Designing a minibinder for a Bacillota metal uptake system lipoprotein

The starting design is a 75-residue minibinder that pairs its strands with those of its target, a metal uptake system lipoprotein from Bacillota.

Target sequence: MNVKEQKAYIKEGSNTIYTMMISSGLDQTKDDATPKGSFYVEPERGEWFFSEGYQEGAEYWVSWKNHGEFLFHSVPMTKDQKVIKTEAEKLGTKASHGCIRLTIPDAKWVFENIPEHTKVVIS

Starting binder: MYEIEIEREGTFPLLPEEEIRRQSEEALARLPPERRRRALRLAERILRLSGYGDEFDLALLVRPDGVVVHRPVER

Predicted starting complex, target first:
Amino acid sequence: MNVKEQKAYIKEGSNTIYTMMISSGLDQTKDDATPKGSFYVEPERGEWFFSEGYQEGAEYWVSWKNHGEFLFHSVPMTKDQKVIKTEAEKLGTKASHGCIRLTIPDAKWVFENIPEHTKVVIS
Amino acid sequence: MYEIEIEREGTFPLLPEEEIRRQSEEALARLPPERRRRALRLAERILRLSGYGDEFDLALLVRPDGVVVHRPVER
């Protein structure tokens, strides 16, 4: 049985060295789509954020478009920094409002190891 | 220097954890020593960072080309 599974590939030169299970935007409206194309990691990043509009937060965010609008970040969390299990269980399928969700360890790895100006190709 | 490639429209076989482990062992056995050491170091680093290894039913798979992936496990 095959399942739909969204992936991020970490590449070093032409070689993929690690693959992450991710979720991107729902792609149903302009307000929940993940942009396609080539982008570059921006300087903005942080260990935590909370969105009052969506009532969701996340850890280990890294911006890749529009200076904080489109992020890599952990699975969603409550204001008290608890994983929202129903959202976390969606990982691997389209689920966000445009940002790229990662497992907590993967988000931390990106936050700690992926520098500004790293190329991001979304297809 | 890293690059990140996002694939939004993929599919993968859903596999039991034991099969993921078996495939990883076979892949590791076939890799050149340098590639094997690299794959194992990356997997170890990710597992050390996790602290949350049991929050998800995920396993690490080493593919025949030495790429390490998180994979959901079949229950």
């Amino acid at each position: 049985m095959n399942v739909k599974e969204q992936k991020a590939y970490i590449k070093e030169g032409s070689n993929t060295i690690y693959t992450m299970m991710i979720s991107s935007g729902l792609d149903q409206t302009k307000d929940d789509a993940t942009p396609k194309g080539s982008f570059y990691v921006e300087p903005e990043r942080g260990e935590w954020f909370f969105s009052e509009g969506y009532q969701e937060g996340a850890e280990y965010w890294v911006s890749w478009k529009n200076h904080g609008e489109f992020l890599f970040h952990s699975v969603p969390m409550t204001k008290d920094q608890k994983v929202i299990k129903t959202e976390a269980e969606k990982l691997g399928t389209k689920a966000s409002h445009g940002c790229i969700r990662l497992t907590i360890p993967d988000a931390k790895w990106v936050f700690e190891n992926i520098p500004e100006h790293t190329k991001v190709v979304i297809s | 220097m890293y690059e990140i490639e996002i694939e939004r429209e993929g599919t993968f076989p859903l596999l039991p954890e034991e099969e993921i482990r078996r495939q990883s062992e076979e892949a590791l056995a076939r890799l050149p020593p340098e590639r094997r050491r690299r794959a194992l170091r990356l997997a170890e680093r990710i597992l050390r960072l996790s602290g949350y290894g049991d929050e998800f039913d995920l396993a690490l798979l080493v593919r025949p080309d030495g790429v390490v992936v998180h994979r959901p496990v079949e229950r």

The binder's first strand hydrogen-bonds between target segments K7 to K11 and K119 to S123. Its second strand pairs with the target's N-terminus, its fourth runs beside target T19, and its second helix rests against target Y18 and W109. All structures and binding effects here are computed, not measured. Each mutant is compared with the baseline, the best design so far.

Q: What does R45Q+H70N do to the starting design?

A: Computed binding goes up, and both substitutions enter the baseline. In the second helix, Q45 hydrogen-bonds to target W109, where arginine only packed. On the fourth strand, N70 keeps histidine's hydrogen bonds to target Y18, T19 and D106 and adds packing against that tyrosine. Neutral amides may suit these aromatic neighbours, though neither can be credited alone.

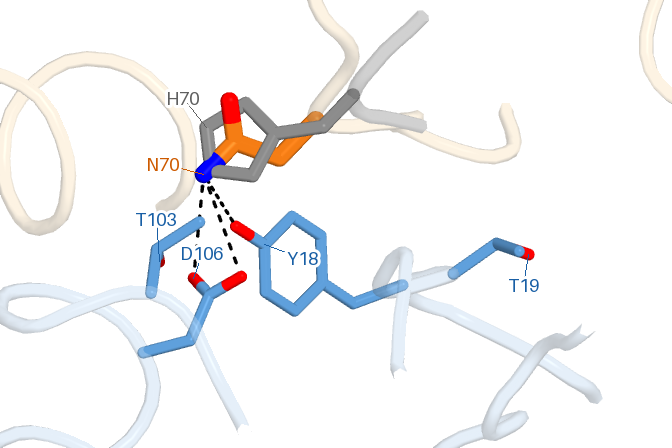
H70N is shown with the old side chain in gray, the new one in orange, and target Y18, T19 and D106 in blue. Each close-up shows one of several predicted models, with close polar atoms joined by dashes; a bond that most other predictions lack is treated as absent in the text.

Q: How does R8S+S50V fare?

A: It ranks lower and is dropped. Serine at loop position 8 keeps backbone hydrogen bonds but loses arginine's salt bridge to target D27 and its packing on target K36 and I122, a plausible cost. V50 also gives up serine's faint contact with target P105.

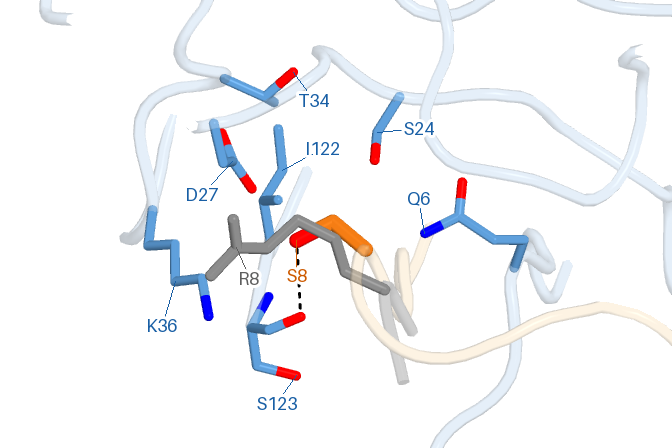
R8S is shown with target S24, D27, K36 and I122.

Q: What happens with F56Y?

A: The predicted effect is positive, so Y56 is kept. This loop ring stays against target A88 and gains a hydrogen bond to its backbone, while leaving target V75 and T103. The added hydroxyl seems to outweigh the lost packing in this setting.

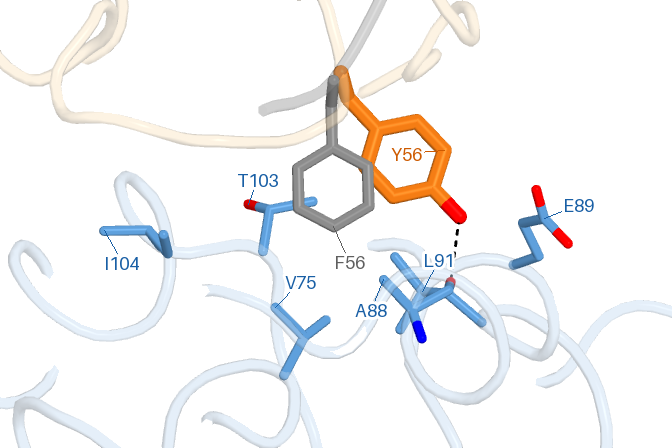
F56Y is shown with target V75, A88 and T103.

Q: And L49W+V68E?

A: Computed binding goes down sharply, and the baseline stays. Helix residue L49 lay against target P105, K108 and W109, whereas tryptophan only grazes the proline, and binder Q45 and I46 lose target W109. E68 gains a salt bridge to target K7, but valine's backbone bonds to target I17 and T19 pass to binder V67. Both helix and strand appear displaced.

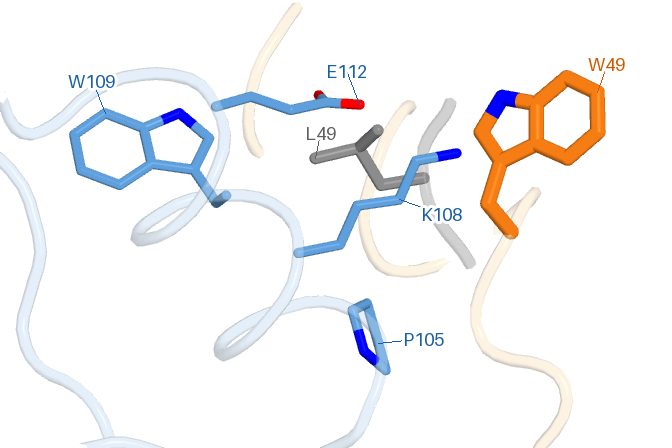
L49W is shown with target P105, K108 and W109.

Q: What about L49M?

A: This is expected to hurt greatly, so leucine remains. Methionine still reaches target K108 and W109 but loses target P105. The site probably needs leucine's particular branched shape as well as its hydrophobicity.

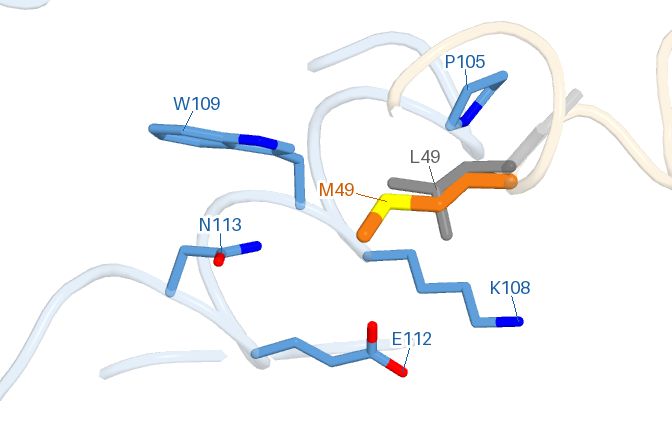
L49M is shown beside target P105, K108 and W109.

Q: Where does I6T+L14M rank?

A: It ranks far lower and is discarded. The mutant cannot be placed reliably on the target, so its contacts are unknown. In the first strand, I6 sat among target A8, I22, F72, I100 and I122, while loop residue L14 made a backbone bond to target M1. A polar threonine in that hydrophobic pocket is the likelier problem, though it is not tested alone.

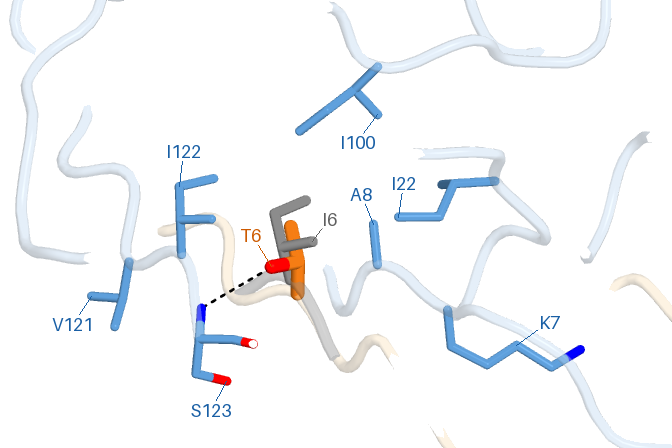
I6T is shown with target A8, I22, I100 and I122.

Q: What is the effect of F12H+Q45L?

A: The predicted effect is strongly negative, and neither is kept. On the second strand, H12 retains phenylalanine's contacts and adds a hydrogen bond to the backbone of target E5. L45 still touches target W109 but cannot hydrogen-bond to it. That loss, or greater polarity at position 12, could be responsible.

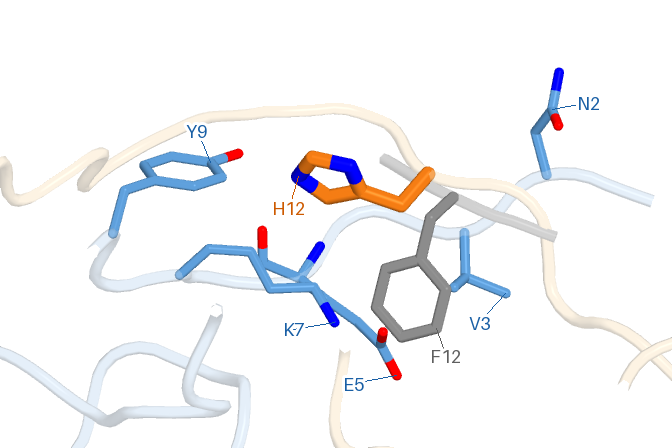
F12H is shown with target V3, E5 and K7.

Q: How does R8I+V68G compare?

A: It ranks far below the baseline, which stands. I8 preserves much of arginine's packing but not the salt bridge to target D27. G68 loses valine's backbone bonds to target I17 and T19 and most of its contact with target Y18, perhaps because flexible glycine supports a strand poorly.

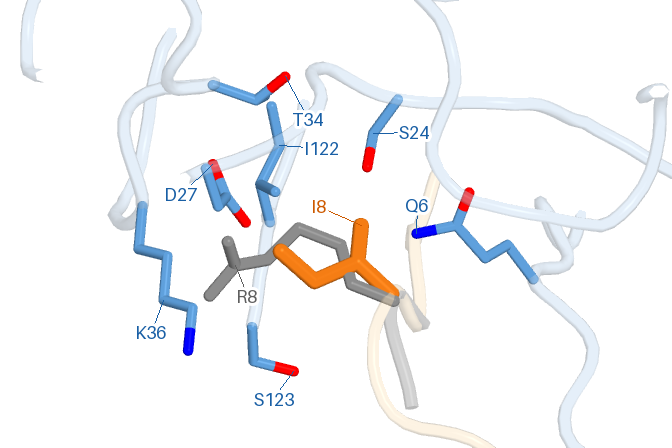
R8I is shown with target S24, D27, K36 and I122.

Q: What comes of F12L+S50G?

A: The pair is expected to help and is carried forward. L12 keeps the backbone bond to target V3 and the packing on target E5 but leaves target K7, and G50 only brushes target P105, where serine packed. Elsewhere, binder L60 meets target Y18 and binder P72 meets target V3. The smaller residues may let the binder settle differently.

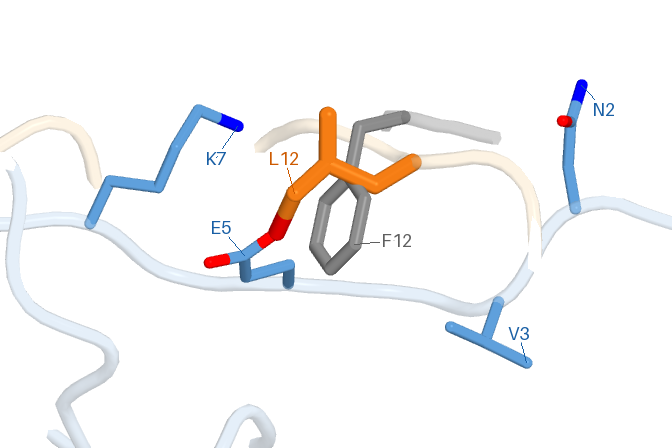
F12L is shown with target V3, E5 and K7.

Q: What does T11E do?

A: Computed binding stays about level, and threonine is retained. This second-strand position exchanges packing on target V3 for target N2 and K4, apparently an even trade.

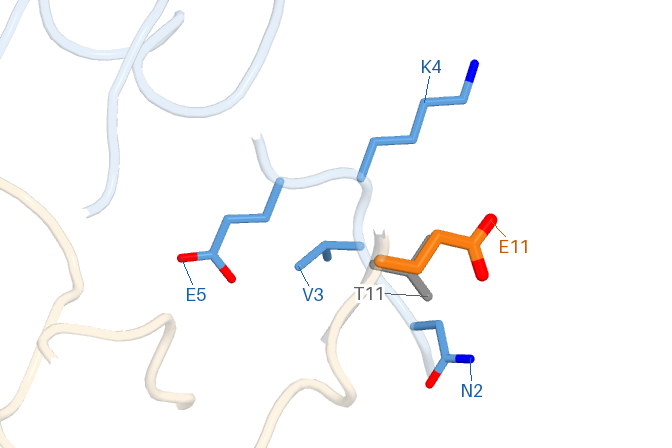
T11E is shown with target N2, V3 and K4.

Q: How about L12V+L58I?

A: Computed binding goes down steeply, so both leucines stay. V12 keeps the same partners, but I58 in the third strand loses leucine's contact with target M21. Binder Q45 and L49 also come away from target W109. Branching closer to the backbone may disturb the fit beyond the substituted sites.

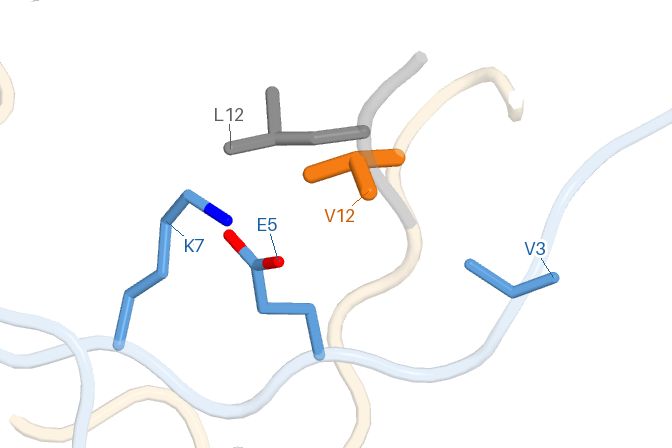
L12V is shown with target V3, E5 and K7.

Q: What follows from E3R+R38V?

A: A large negative effect is predicted, and the pair is rejected. On the first strand, R3 keeps the backbone bond to target K11 but brings a positive charge beside that lysine. In the helix, V38 loses arginine's salt bridge to target E12. Both plausibly worsen the charge match.

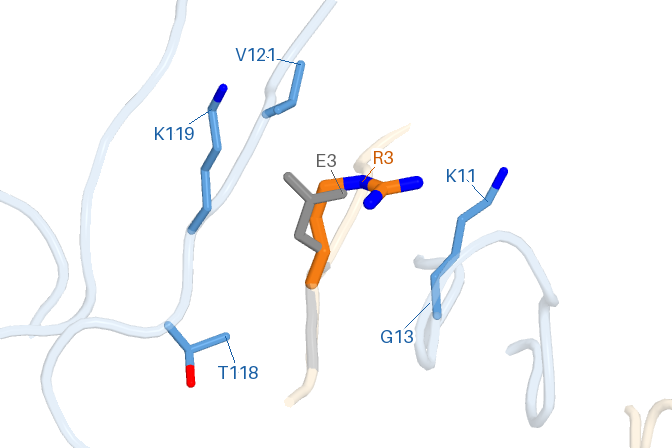
E3R is shown with target K11 and K119.

Q: Where does I4V+L58F land?

A: It ranks about level with the baseline and is not adopted. First-strand V4 keeps its backbone bonds and its packing on target I10 and F72 but no longer reaches target I114. F58 holds target M21 and adds target T103. Each may be tolerated, or their effects may cancel.

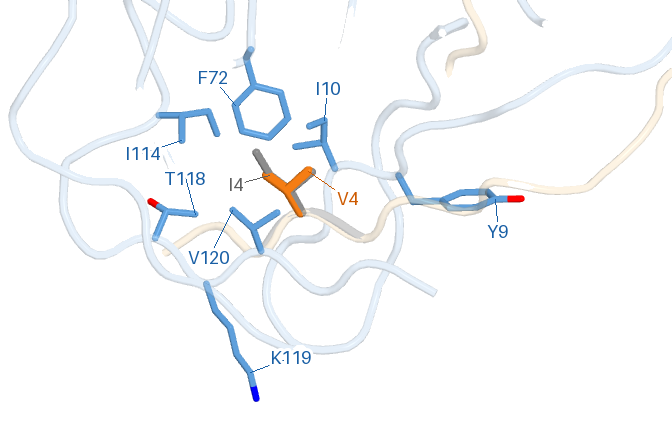
I4V is shown with target I10, F72 and I114.

Q: What happens with Y52E+Y56F?

A: The predicted effect is roughly neutral, so the baseline stays. Neither residue at loop position 52 has a lasting target contact. F56 gives up tyrosine's hydrogen bond, by now made to the backbone of target I104, and gains packing on target A88. The contacts leave it unclear why undoing F56Y shows no net cost here.

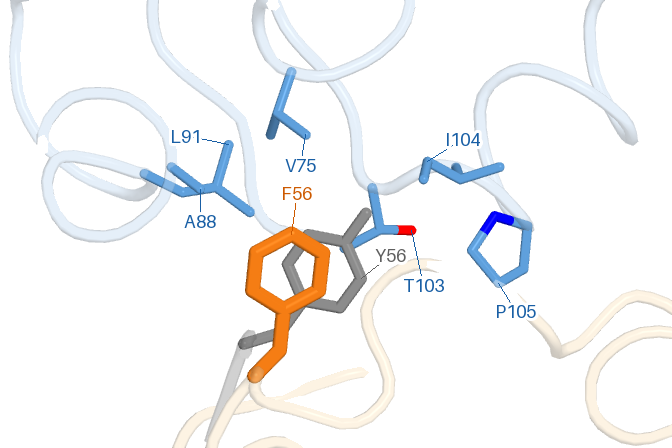
Y56F is shown with target V75, A88, T103 and I104.

Q: How does E5Y+Q45I fare?

A: It is expected to hurt and is set aside. First-strand Y5 adds packing on target V121 but gives up glutamate's salt bridge to target K11. I45 loses the hydrogen bond to target W109 and scarcely reaches it. The new packing seems not to repay these polar losses.

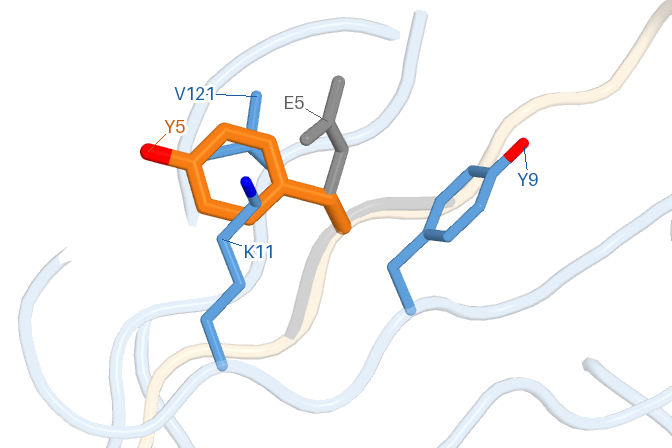
E5Y is shown with target Y9, K11 and V121.

Q: What does R8T+N70E do?

A: Computed binding goes far down, leaving the baseline unchanged. T8 loses arginine's packing and its salt bridge to target D27. E70 abandons asparagine's contacts with target Y18, T19 and D106, instead pairing with target K7 near the like-charged target E5. Repulsion from target D106 may contribute to that move.

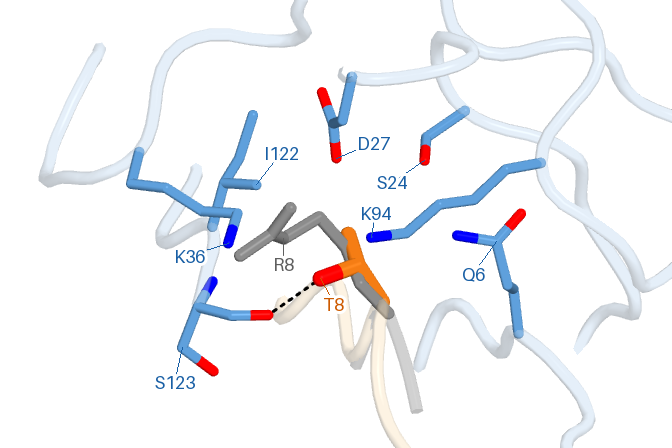
R8T is shown with target S24, D27, K36 and I122.

The best design overall carries F12L+R45Q+S50G+F56Y+H70N. It ranks far higher than the start, and its interface is predicted with confidence.

Final binder: MYEIEIEREGTLPLLPEEEIRRQSEEALARLPPERRRRALRLAEQILRLGGYGDEYDLALLVRPDGVVVNRPVER

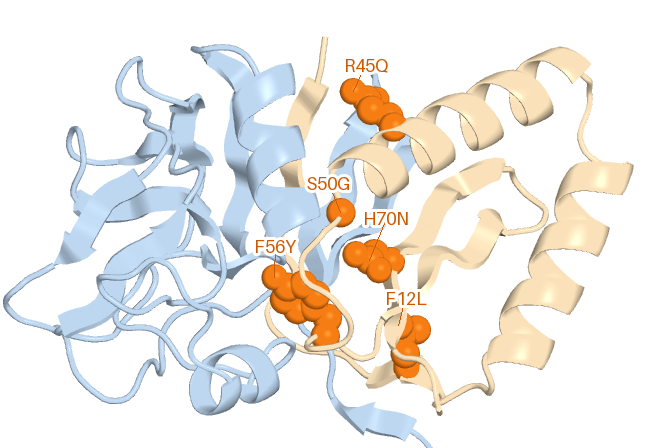
The final complex shows the target in pale blue and the binder in pale orange, with side chains that differ from the start as orange spheres.

The predictions favor a binder that preserves its strand pairing with this target, with hydrophobic I4 and I6 on the first strand and V68 on the fourth. They favor matched charges: binder E5 with target K11, binder R8 with target D27, and binder R38 with target E12. Neutral amides suit binder positions 45 and 70, beside target W109 and D106 respectively. Leucine fits at 49, tyrosine is useful but perhaps replaceable at 56, and L12 with G50 works as a pair.

The clearest thing to avoid is replacing binder L49, even with methionine. Paired substitutions also argue, less directly, against a polar residue at binder position 6, arginine at 3, glutamate at 70, glycine or glutamate at 68, valine at 12 together with isoleucine at 58, and removing those salt bridges or the hydrogen bond to target W109.